# Mutations in a minibinder against a c-type cytochrome

The starting design is a 68-residue minibinder that lays its second and third helices against a helical face of a c-type cytochrome from Betaproteobacteria. All structures and binding outcomes here are computed predictions, not assay measurements.

Target sequence: MLHRFKQGLAVSILLAVSGSVLAQQLPQLKPEEATRYRKAGYAFANRNMLKIKAMLDGSLPYNKDQVLAAATVINSTVNSGMGALYLPGTEKDIGSEKTRLKPEFFTQPDKVKEVAGACRTAGSKLATAAASSNQAQVRVAFDDMGKAGKGCHDAFRKD

Starting binder: EDDEDELYEKLFEFMEKYLDEYKASPKVRKIVEKNFKMMLKANADDVSIEEFFLFIKMLIITQVLSEK

The predicted pose of the binder on its target:
Amino acid sequence: MLHRFKQGLAVSILLAVSGSVLAQQLPQLKPEEATRYRKAGYAFANRNMLKIKAMLDGSLPYNKDQVLAAATVINSTVNSGMGALYLPGTEKDIGSEKTRLKPEFFTQPDKVKEVAGACRTAGSKLATAAASSNQAQVRVAFDDMGKAGKGCHDAFRKD
Amino acid sequence: EDDEDELYEKLFEFMEKYLDEYKASPKVRKIVEKNFKMMLKANADDVSIEEFFLFIKMLIITQVLSEK
Repeated sequence: MLHRFKQGLAVSILLAVSGSVLAQQLPQLKPEEATRYRKAGYAFANRNMLKIKAMLDGSLPYNKDQVLAAATVINSTVNSGMGALYLPGTEKDIGSEKTRLKPEFFTQPDKVKEVAGACRTAGSKLATAAASSNQAQVRVAFDDMGKAGKGCHDAFRKD
Repeated sequence: EDDEDELYEKLFEFMEKYLDEYKASPKVRKIVEKNFKMMLKANADDVSIEEFFLFIKMLIITQVLSEK
């Protein structure tokens, strides 16, 4: 059956249908889900930072494959497009999801771009260093990743 | 061993289901599948299935939206 949709009506119906098609093709991201996904991404990134730190500090034996795996997850988190998860209003607690996001995140887009960019660059350097088998290079990149993350937290995370 | 293989298959099936639902491009699929393997290597012993799955969904959603 054709909705028929013969062509001539299409302009007005296309605008409505285009909105509907986008909604059907991509599940709507609710603010509570956005906060939950954001927290999950950063929780995994933090876990993997702690694993790399333990291997660099000698608490665990250094294992290149484990460092590369952890660094890949960290890099993918910070380079995944996390900005899509910062829906308006997600600086407030929503349902059961608590957030530590400062409201300034939404009023200071140039600062957000700066600190997020530093995190993306540091994540890429960490993954490259991890792939190189050069432990000294991993240490430098790990420290840079920690500094970039601290810069983001200091700017936009509540105490 | 057999339990780990069964867990791997379940997690892989869930990942493929969400990639299909979001109509992920071949590029996004490759990135997500690589991360799936790395997360199993790095985190399988210290995360729950629910946490793993939540991260996979996060990664698919952000990668698909970033391509737009």

Binder helix 3 runs across the target's Tyr37, Gly41, Phe44 and the stretch from Ser80 to Leu85. Helix 2 covers the target's Ala69, Thr72 and Val73. Binder Asp46 and Glu51 form salt bridges with target Lys51 and Arg47, respectively. Each candidate is compared with the baseline, the best design up to that point, and all mutations are in the binder.

## Q63F

After Q63F, the predicted affinity is higher. Gln63 only grazes the target's Asn79 and Ser80, whereas Phe63 packs against both, reaches Ser76 and forms a backbone hydrogen bond with Ser80. The flat ring probably covers this shallow surface better than a flexible amide. Binder Phe55 and Leu59 also gain contacts, and the candidate becomes the baseline.

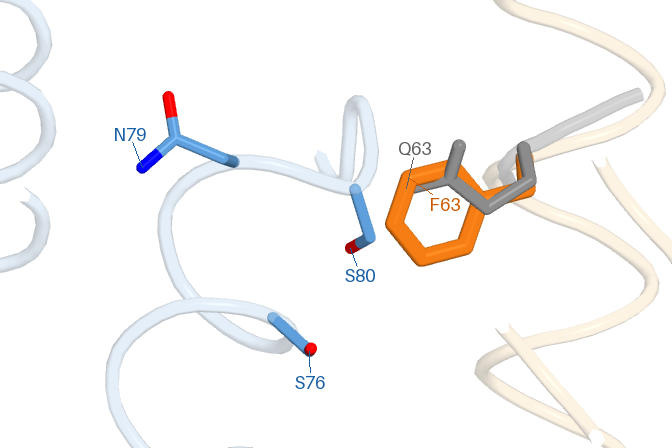
Q63F beside target Ser76, Asn79 and Ser80, with the old side chain gray, the new one orange and target residues blue. In every panel, a dashed line is a polar contact in that particular model; the text counts only contacts that most of the models share.

## N35G

N35G is predicted to bind more loosely than the baseline. Asn35 hydrogen-bonds to the target's Ser76, while glycine makes no lasting contact, and the binder shifts. The lost bond and glycine's tendency to loosen a helix may both contribute. The baseline stands.

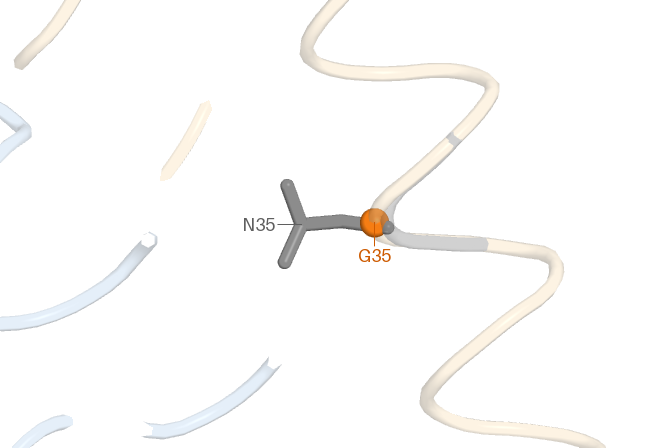
N35G, with the old binder overlaid on the new pose and no target residue near enough to draw.

## Y22R

If Y22R is applied, predicted binding stays about flat. Tyr22 rests on the target's Pro27, and arginine hydrogen-bonds to that residue's backbone instead. The exchange appears even, and Tyr22 is retained.

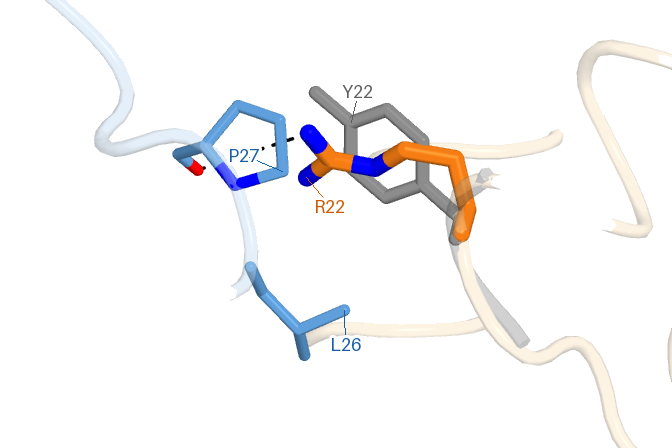
Y22R near target Leu26 and Pro27.

## Y22L+N35A+T62P

With Y22L+N35A+T62P, the complex is predicted to form less readily. Leu22 leaves the target's Pro27, and Ala35 cannot hydrogen-bond to its Ser76. Pro62 keeps threonine's packing but loses the hydrogen bonds to target Ser80, and proline may also distort helix 3. The binder shifts, and any of these mutations could be responsible. None is kept.

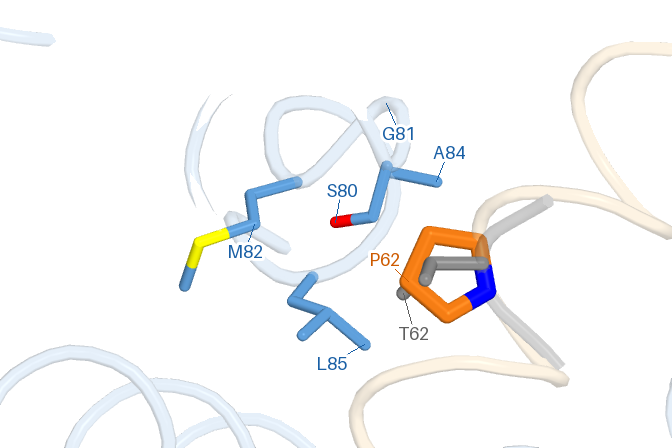
T62P with target Ser80, Gly81, Met82, Ala84 and Leu85, the old binder overlaid on the new pose.

## K57M+M58F+T62S

K57M+M58F+T62S is computed to be favorable. Phe58 keeps methionine's contacts with the target's Tyr37, Met82 and Leu85 and extends to Arg38, Gly41 and Thr77, suggesting that the ring fills this largely nonpolar hollow more completely. Met57 lies on target Tyr37 as lysine does, but without a charge. Ser62 gives up threonine's hydrogen bonds and touches only target Ser80, perhaps leaving room for the ring. The individual contributions are unresolved, and all three mutations enter the baseline.

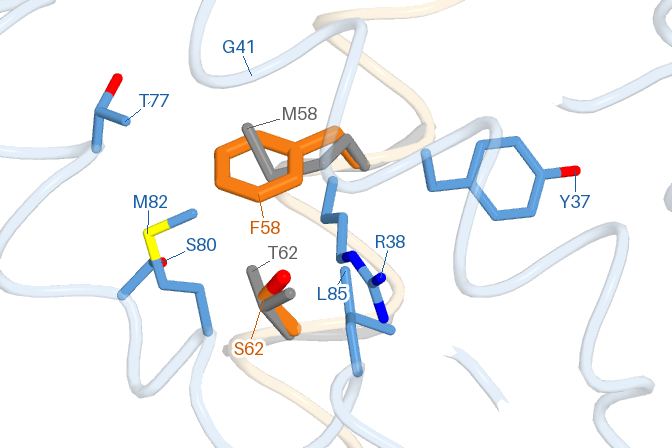
M58F and T62S with target Tyr37, Arg38, Gly41, Thr77, Ser80, Met82 and Leu85, the old binder overlaid on the new pose.

## D46E+F53K+S66K

According to the model, D46E+F53K+S66K is expected to have little effect on binding. Glu46 preserves the salt bridge to the target's Lys51, and Lys53 drops a contact with its Val17. Lys66 hydrogen-bonds to the target backbone at Asn79, where serine uses Ser80. The polar links are largely conserved or replaced, which may explain the tie. The baseline is unchanged.

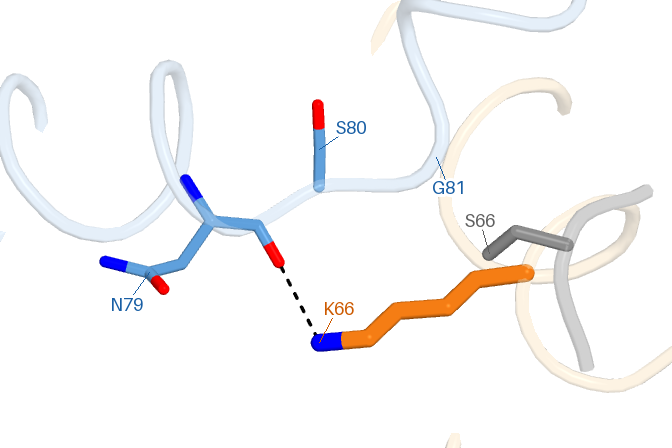
S66K beside target Asn79, Ser80 and Gly81.

## V47A+F55Y+I61V

After V47A+F55Y+I61V, the modelled affinity rises. Tyr55 keeps the ring packing on the target's Gly41, Phe44 and Val73 and adds hydrogen bonds to Thr77 and the Val73 backbone. Its hydroxyl thus finds polar partners beside a nonpolar patch. Val61 touches target Leu29 and Leu85 as well as isoleucine's partner, Tyr37. Ala47 leaves target Arg47 but stays on Phe44, which binder Glu51 and Phe52 now also reach. The set is carried forward, with no single mutation shown to be the cause.

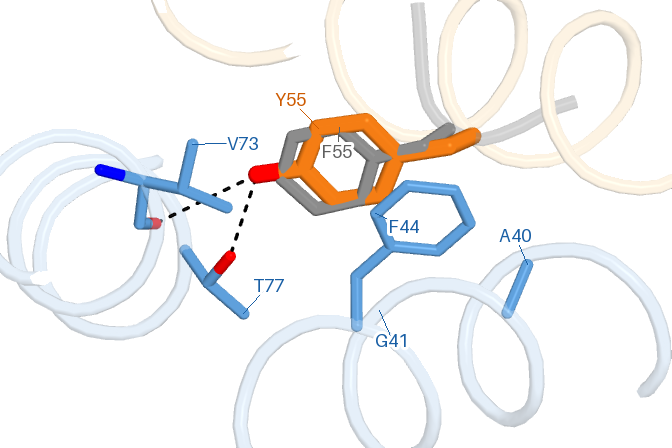
F55Y among target Ala40, Gly41, Phe44, Val73 and Thr77.

## K41H+N43T+F58Q

K41H+N43T+F58Q is predicted to be a looser binder than the baseline. His41 loses contact with the target's Gln66 and Ala69, and Thr43 loses the hydrogen bond to Asn48 and the packing on Phe44. Gln58 hydrogen-bonds to target Ser80 but leaves Arg38, Thr77 and Leu85. The binder moves, breaking the salt bridge from its Asp46. Both helices appear less well anchored, and the candidate is dropped.

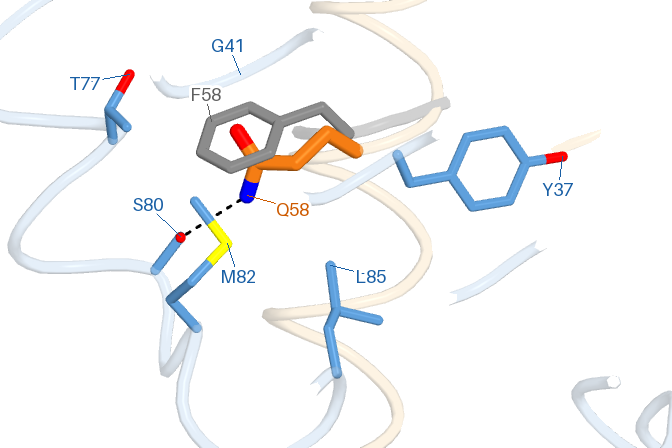
F58Q with target Tyr37, Gly41, Thr77, Ser80, Met82 and Leu85, the old binder overlaid on the new pose.

## Y22L+M38F+E51F

If Y22L+M38F+E51F is applied, binding is expected to fall sharply. Phe51 still touches the target's Phe44 but cannot form glutamate's salt bridge to Arg47. Phe38 reaches no further than methionine's partners, target Ala69 and Thr72, and Leu22 moves from target Pro27 to Leu26. The lost charge pair is a plausible cause, although the stiffer ring at position 38 could also fit poorly. The baseline is kept.

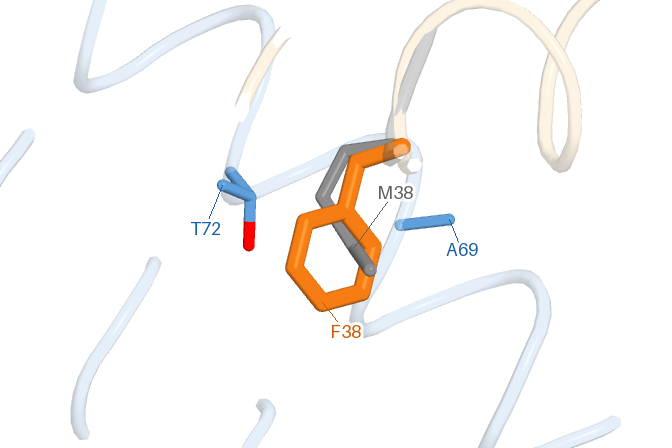
M38F against target Ala69 and Thr72, the old binder overlaid on the new pose.

## Y55T+M57W+F63Q

With Y55T+M57W+F63Q, the modelled complex forms less readily. Thr55 touches only the target's Phe44 and seems too short to reach tyrosine's hydrogen-bond partners. Trp57 adds a hydrogen bond to target Tyr37, while Gln63 stays on Ser80 but undoes the earlier change to phenylalanine. The new bond apparently does not offset the loss of rings at positions 55 and 63. The candidate is set aside.

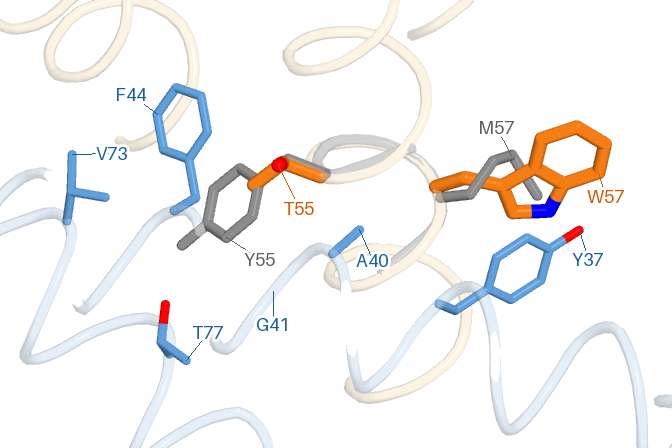
Y55T and M57W with target Tyr37, Ala40, Gly41, Phe44, Val73 and Thr77.

## E21Q+Y22K+K68E

E21Q+Y22K+K68E is computed to be roughly neutral. Lys22 and Glu68 lose contacts with the target's Pro27 and Leu26, respectively. Gln21 hydrogen-bonds to the backbone of target Leu22, and binder helix 1 picks up other contacts along the target's N-terminal segment. These peripheral contacts appear interchangeable, and the baseline stands.

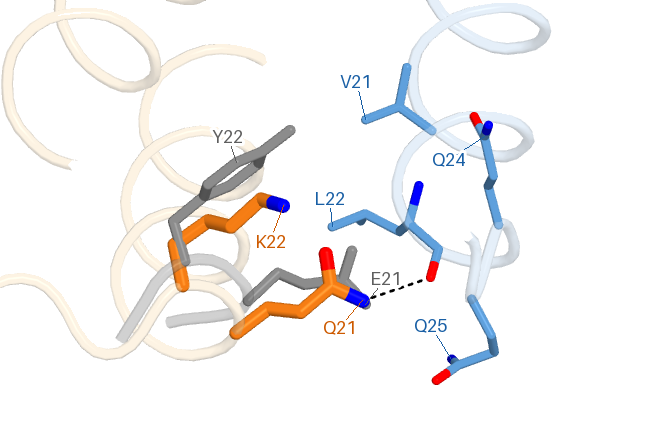
E21Q and Y22K near target Val21, Leu22, Gln24 and Gln25, the old binder overlaid on the new pose.

## Y22F+K23I+F58Y

The model predicts that Y22F+K23I+F58Y greatly diminishes binding. Tyr58 keeps phenylalanine's packing and adds hydrogen bonds to the target's Ser80 and Thr77 backbone. Phe22 and Ile23 leave target Pro27 and Leu26 for Val17, the binder shifts, and its Ser66 loses a hydrogen bond. The contacts do not readily explain so large a drop, though the added hydroxyl may crowd the hollow. None of the mutations is retained.

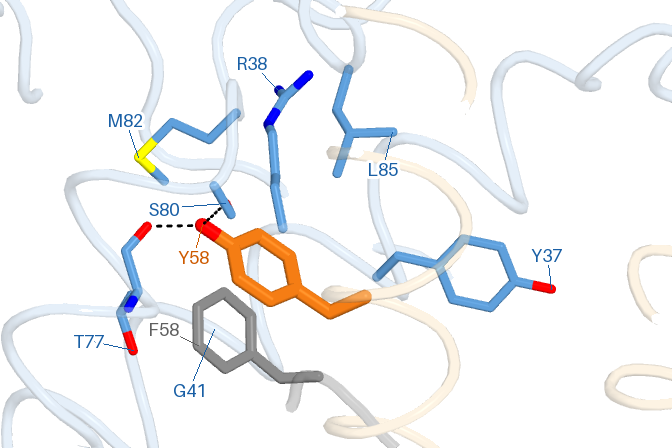
F58Y among target Tyr37, Arg38, Gly41, Thr77, Ser80, Met82 and Leu85.

## M39K+D46W+V61M

After M39K+D46W+V61M, the predicted affinity is much lower. Lys39 places a positive charge near the target's Lys51, while Trp46 removes the salt bridge to that lysine and makes no stable contact. Met61 loses target Leu85. The binder shifts, and its Lys41 and Ala42 lose their backbone hydrogen bonds. Replacing attraction with repulsion at target Lys51 probably contributes. The candidate is discarded.

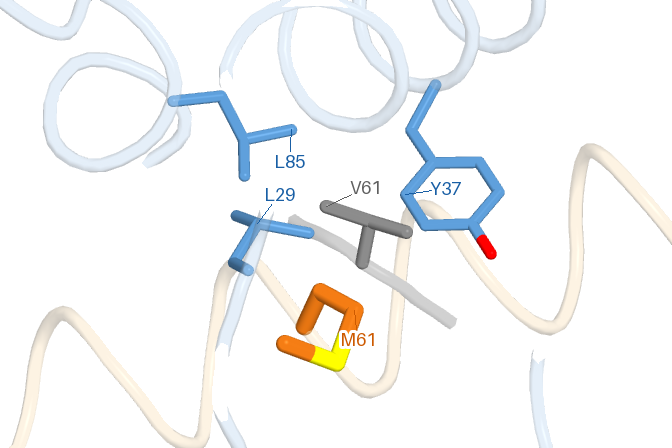
V61M beside target Leu29, Tyr37 and Leu85.

## F53K

F53K is on par with the baseline in predicted binding. Neither side chain holds a contact with the target here, which is consistent with the tolerance for a charge. Phe53 stays.

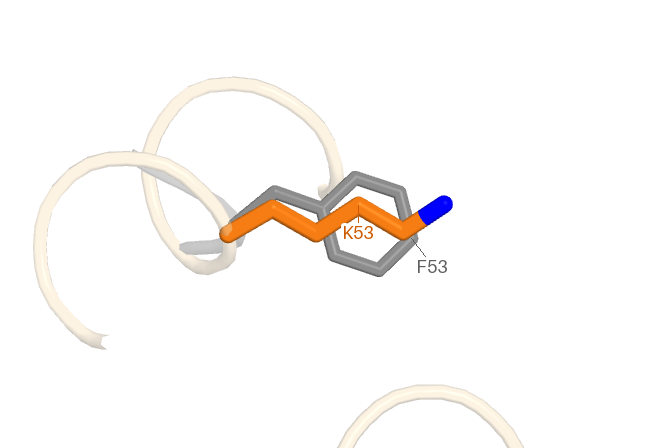
F53K, with no target residue near enough to draw.

## E21M+N35L+S62I

If E21M+N35L+S62I is applied, predicted binding drops steeply. Met21 packs more fully on the target's Pro27, and Leu35 touches Ser76 without asparagine's hydrogen bond. Ile62 reaches target Leu85, but binder Val61 loses that contact, Phe58 leaves target Ser80, and Tyr55 hydrogen-bonds to target Ser76 instead of the Val73 backbone. Extra bulk at position 62 may displace its neighbors, though that effect is not isolated. The baseline remains.

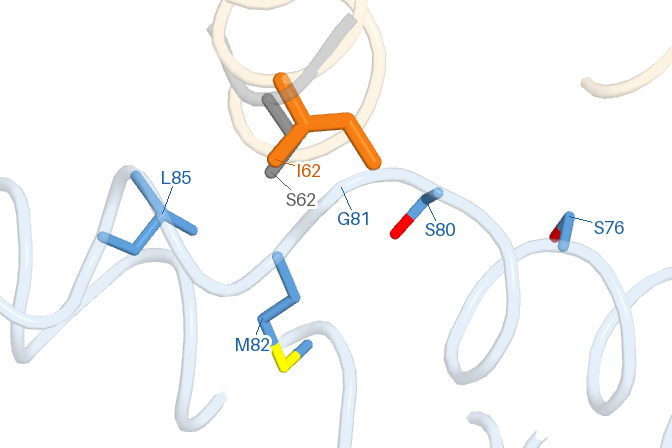
S62I with target Ser76, Ser80, Gly81, Met82 and Leu85.

## N35S+Y55F+S62T

With N35S+Y55F+S62T, complex formation is predicted to be less favorable. Ser35 keeps the hydrogen bond to the target's Ser76, and Thr62 still touches Ser80, although binder Val61 loses target Leu85. Phe55 retains its main packing but cannot hydrogen-bond to target Val73 or Thr77. The missing hydroxyl is the clearest change, but the other mutations may share the cost. The set is not adopted.

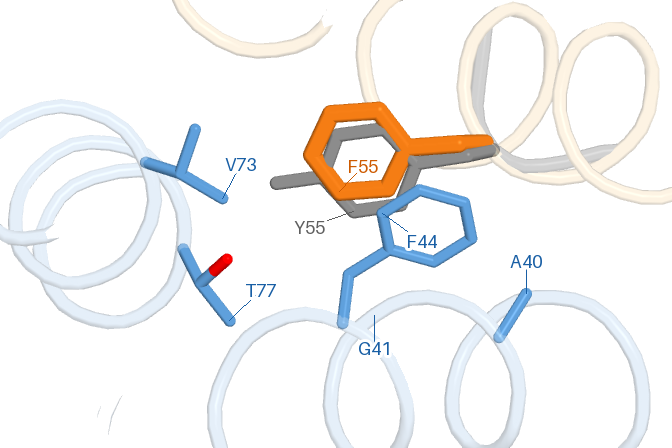
Y55F with target Ala40, Gly41, Phe44, Val73 and Thr77, the old binder overlaid on the new pose.

## F58W

F58W is computed to be strongly unfavorable. Tryptophan occupies much the same hollow, gaining the target's Ser76 and losing Arg38, but binder Tyr55 loses its hydrogen bonds to target Val73 and Thr77. The larger ring probably pushes that neighbor out of position. Phe58 is retained.

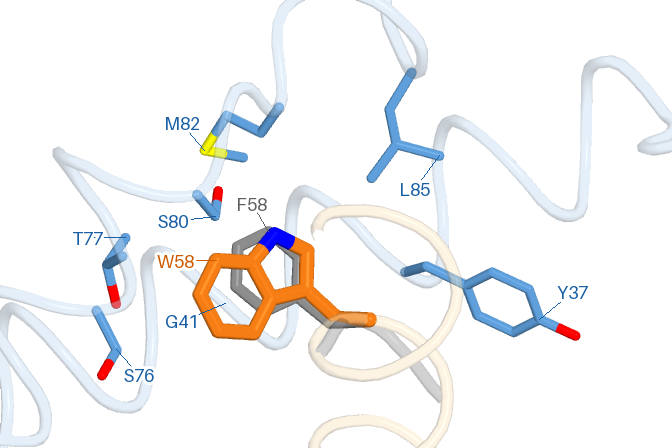
F58W among target Tyr37, Gly41, Ser76, Thr77, Ser80, Met82 and Leu85.

## Final design

The best design carries V47A+F55Y+K57M+M58F+I61V+T62S+Q63F. It is predicted to bind far better than the starting design, and its interface is modelled with confidence.

Final binder: EDDEDELYEKLFEFMEKYLDEYKASPKVRKIVEKNFKMMLKANADDASIEEFFLYIMFLIVSFVLSEK

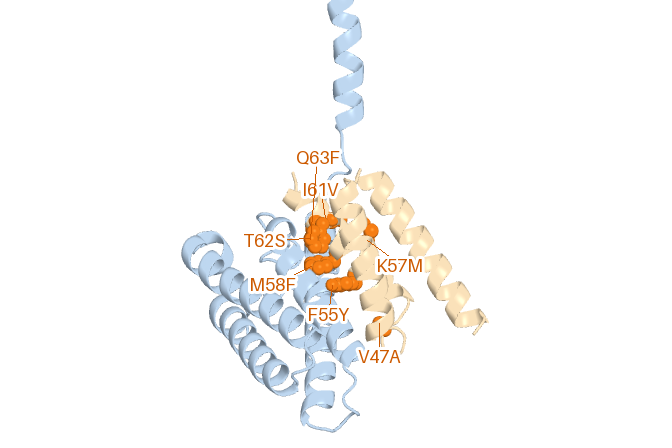
The final complex, with the target pale blue, the binder pale orange and side chains that differ from the start as orange spheres.

## What the target favors

The predictions favor a closely fitted aromatic core on binder helix 3. Phe58 suits the hollow between the target's Tyr37, Met82 and Leu85, and Tyr55 packs on target Phe44 while hydrogen-bonding to Thr77 and the Val73 backbone. Phe63 covers target Ser80. The best design surrounds these rings with nonpolar Met57 and small side chains at positions 47, 61 and 62.

Around the core, the predictions favor acidic residues at binder positions 46 and 51, facing the target's Lys51 and Arg47. They also favor keeping binder Asn35 against target Ser76 and binder Asn43 against target Asn48. Binder positions 22 and 53 tolerate a positive charge.

The clearest changes to avoid are tryptophan at binder position 58 and glycine at 35, each predicted to weaken binding on its own. Combined mutations also argue, less directly, against glutamine or tyrosine at 58, proline or bulk at 62, loss of the tyrosine at 55, and a positive charge near the target's Lys51.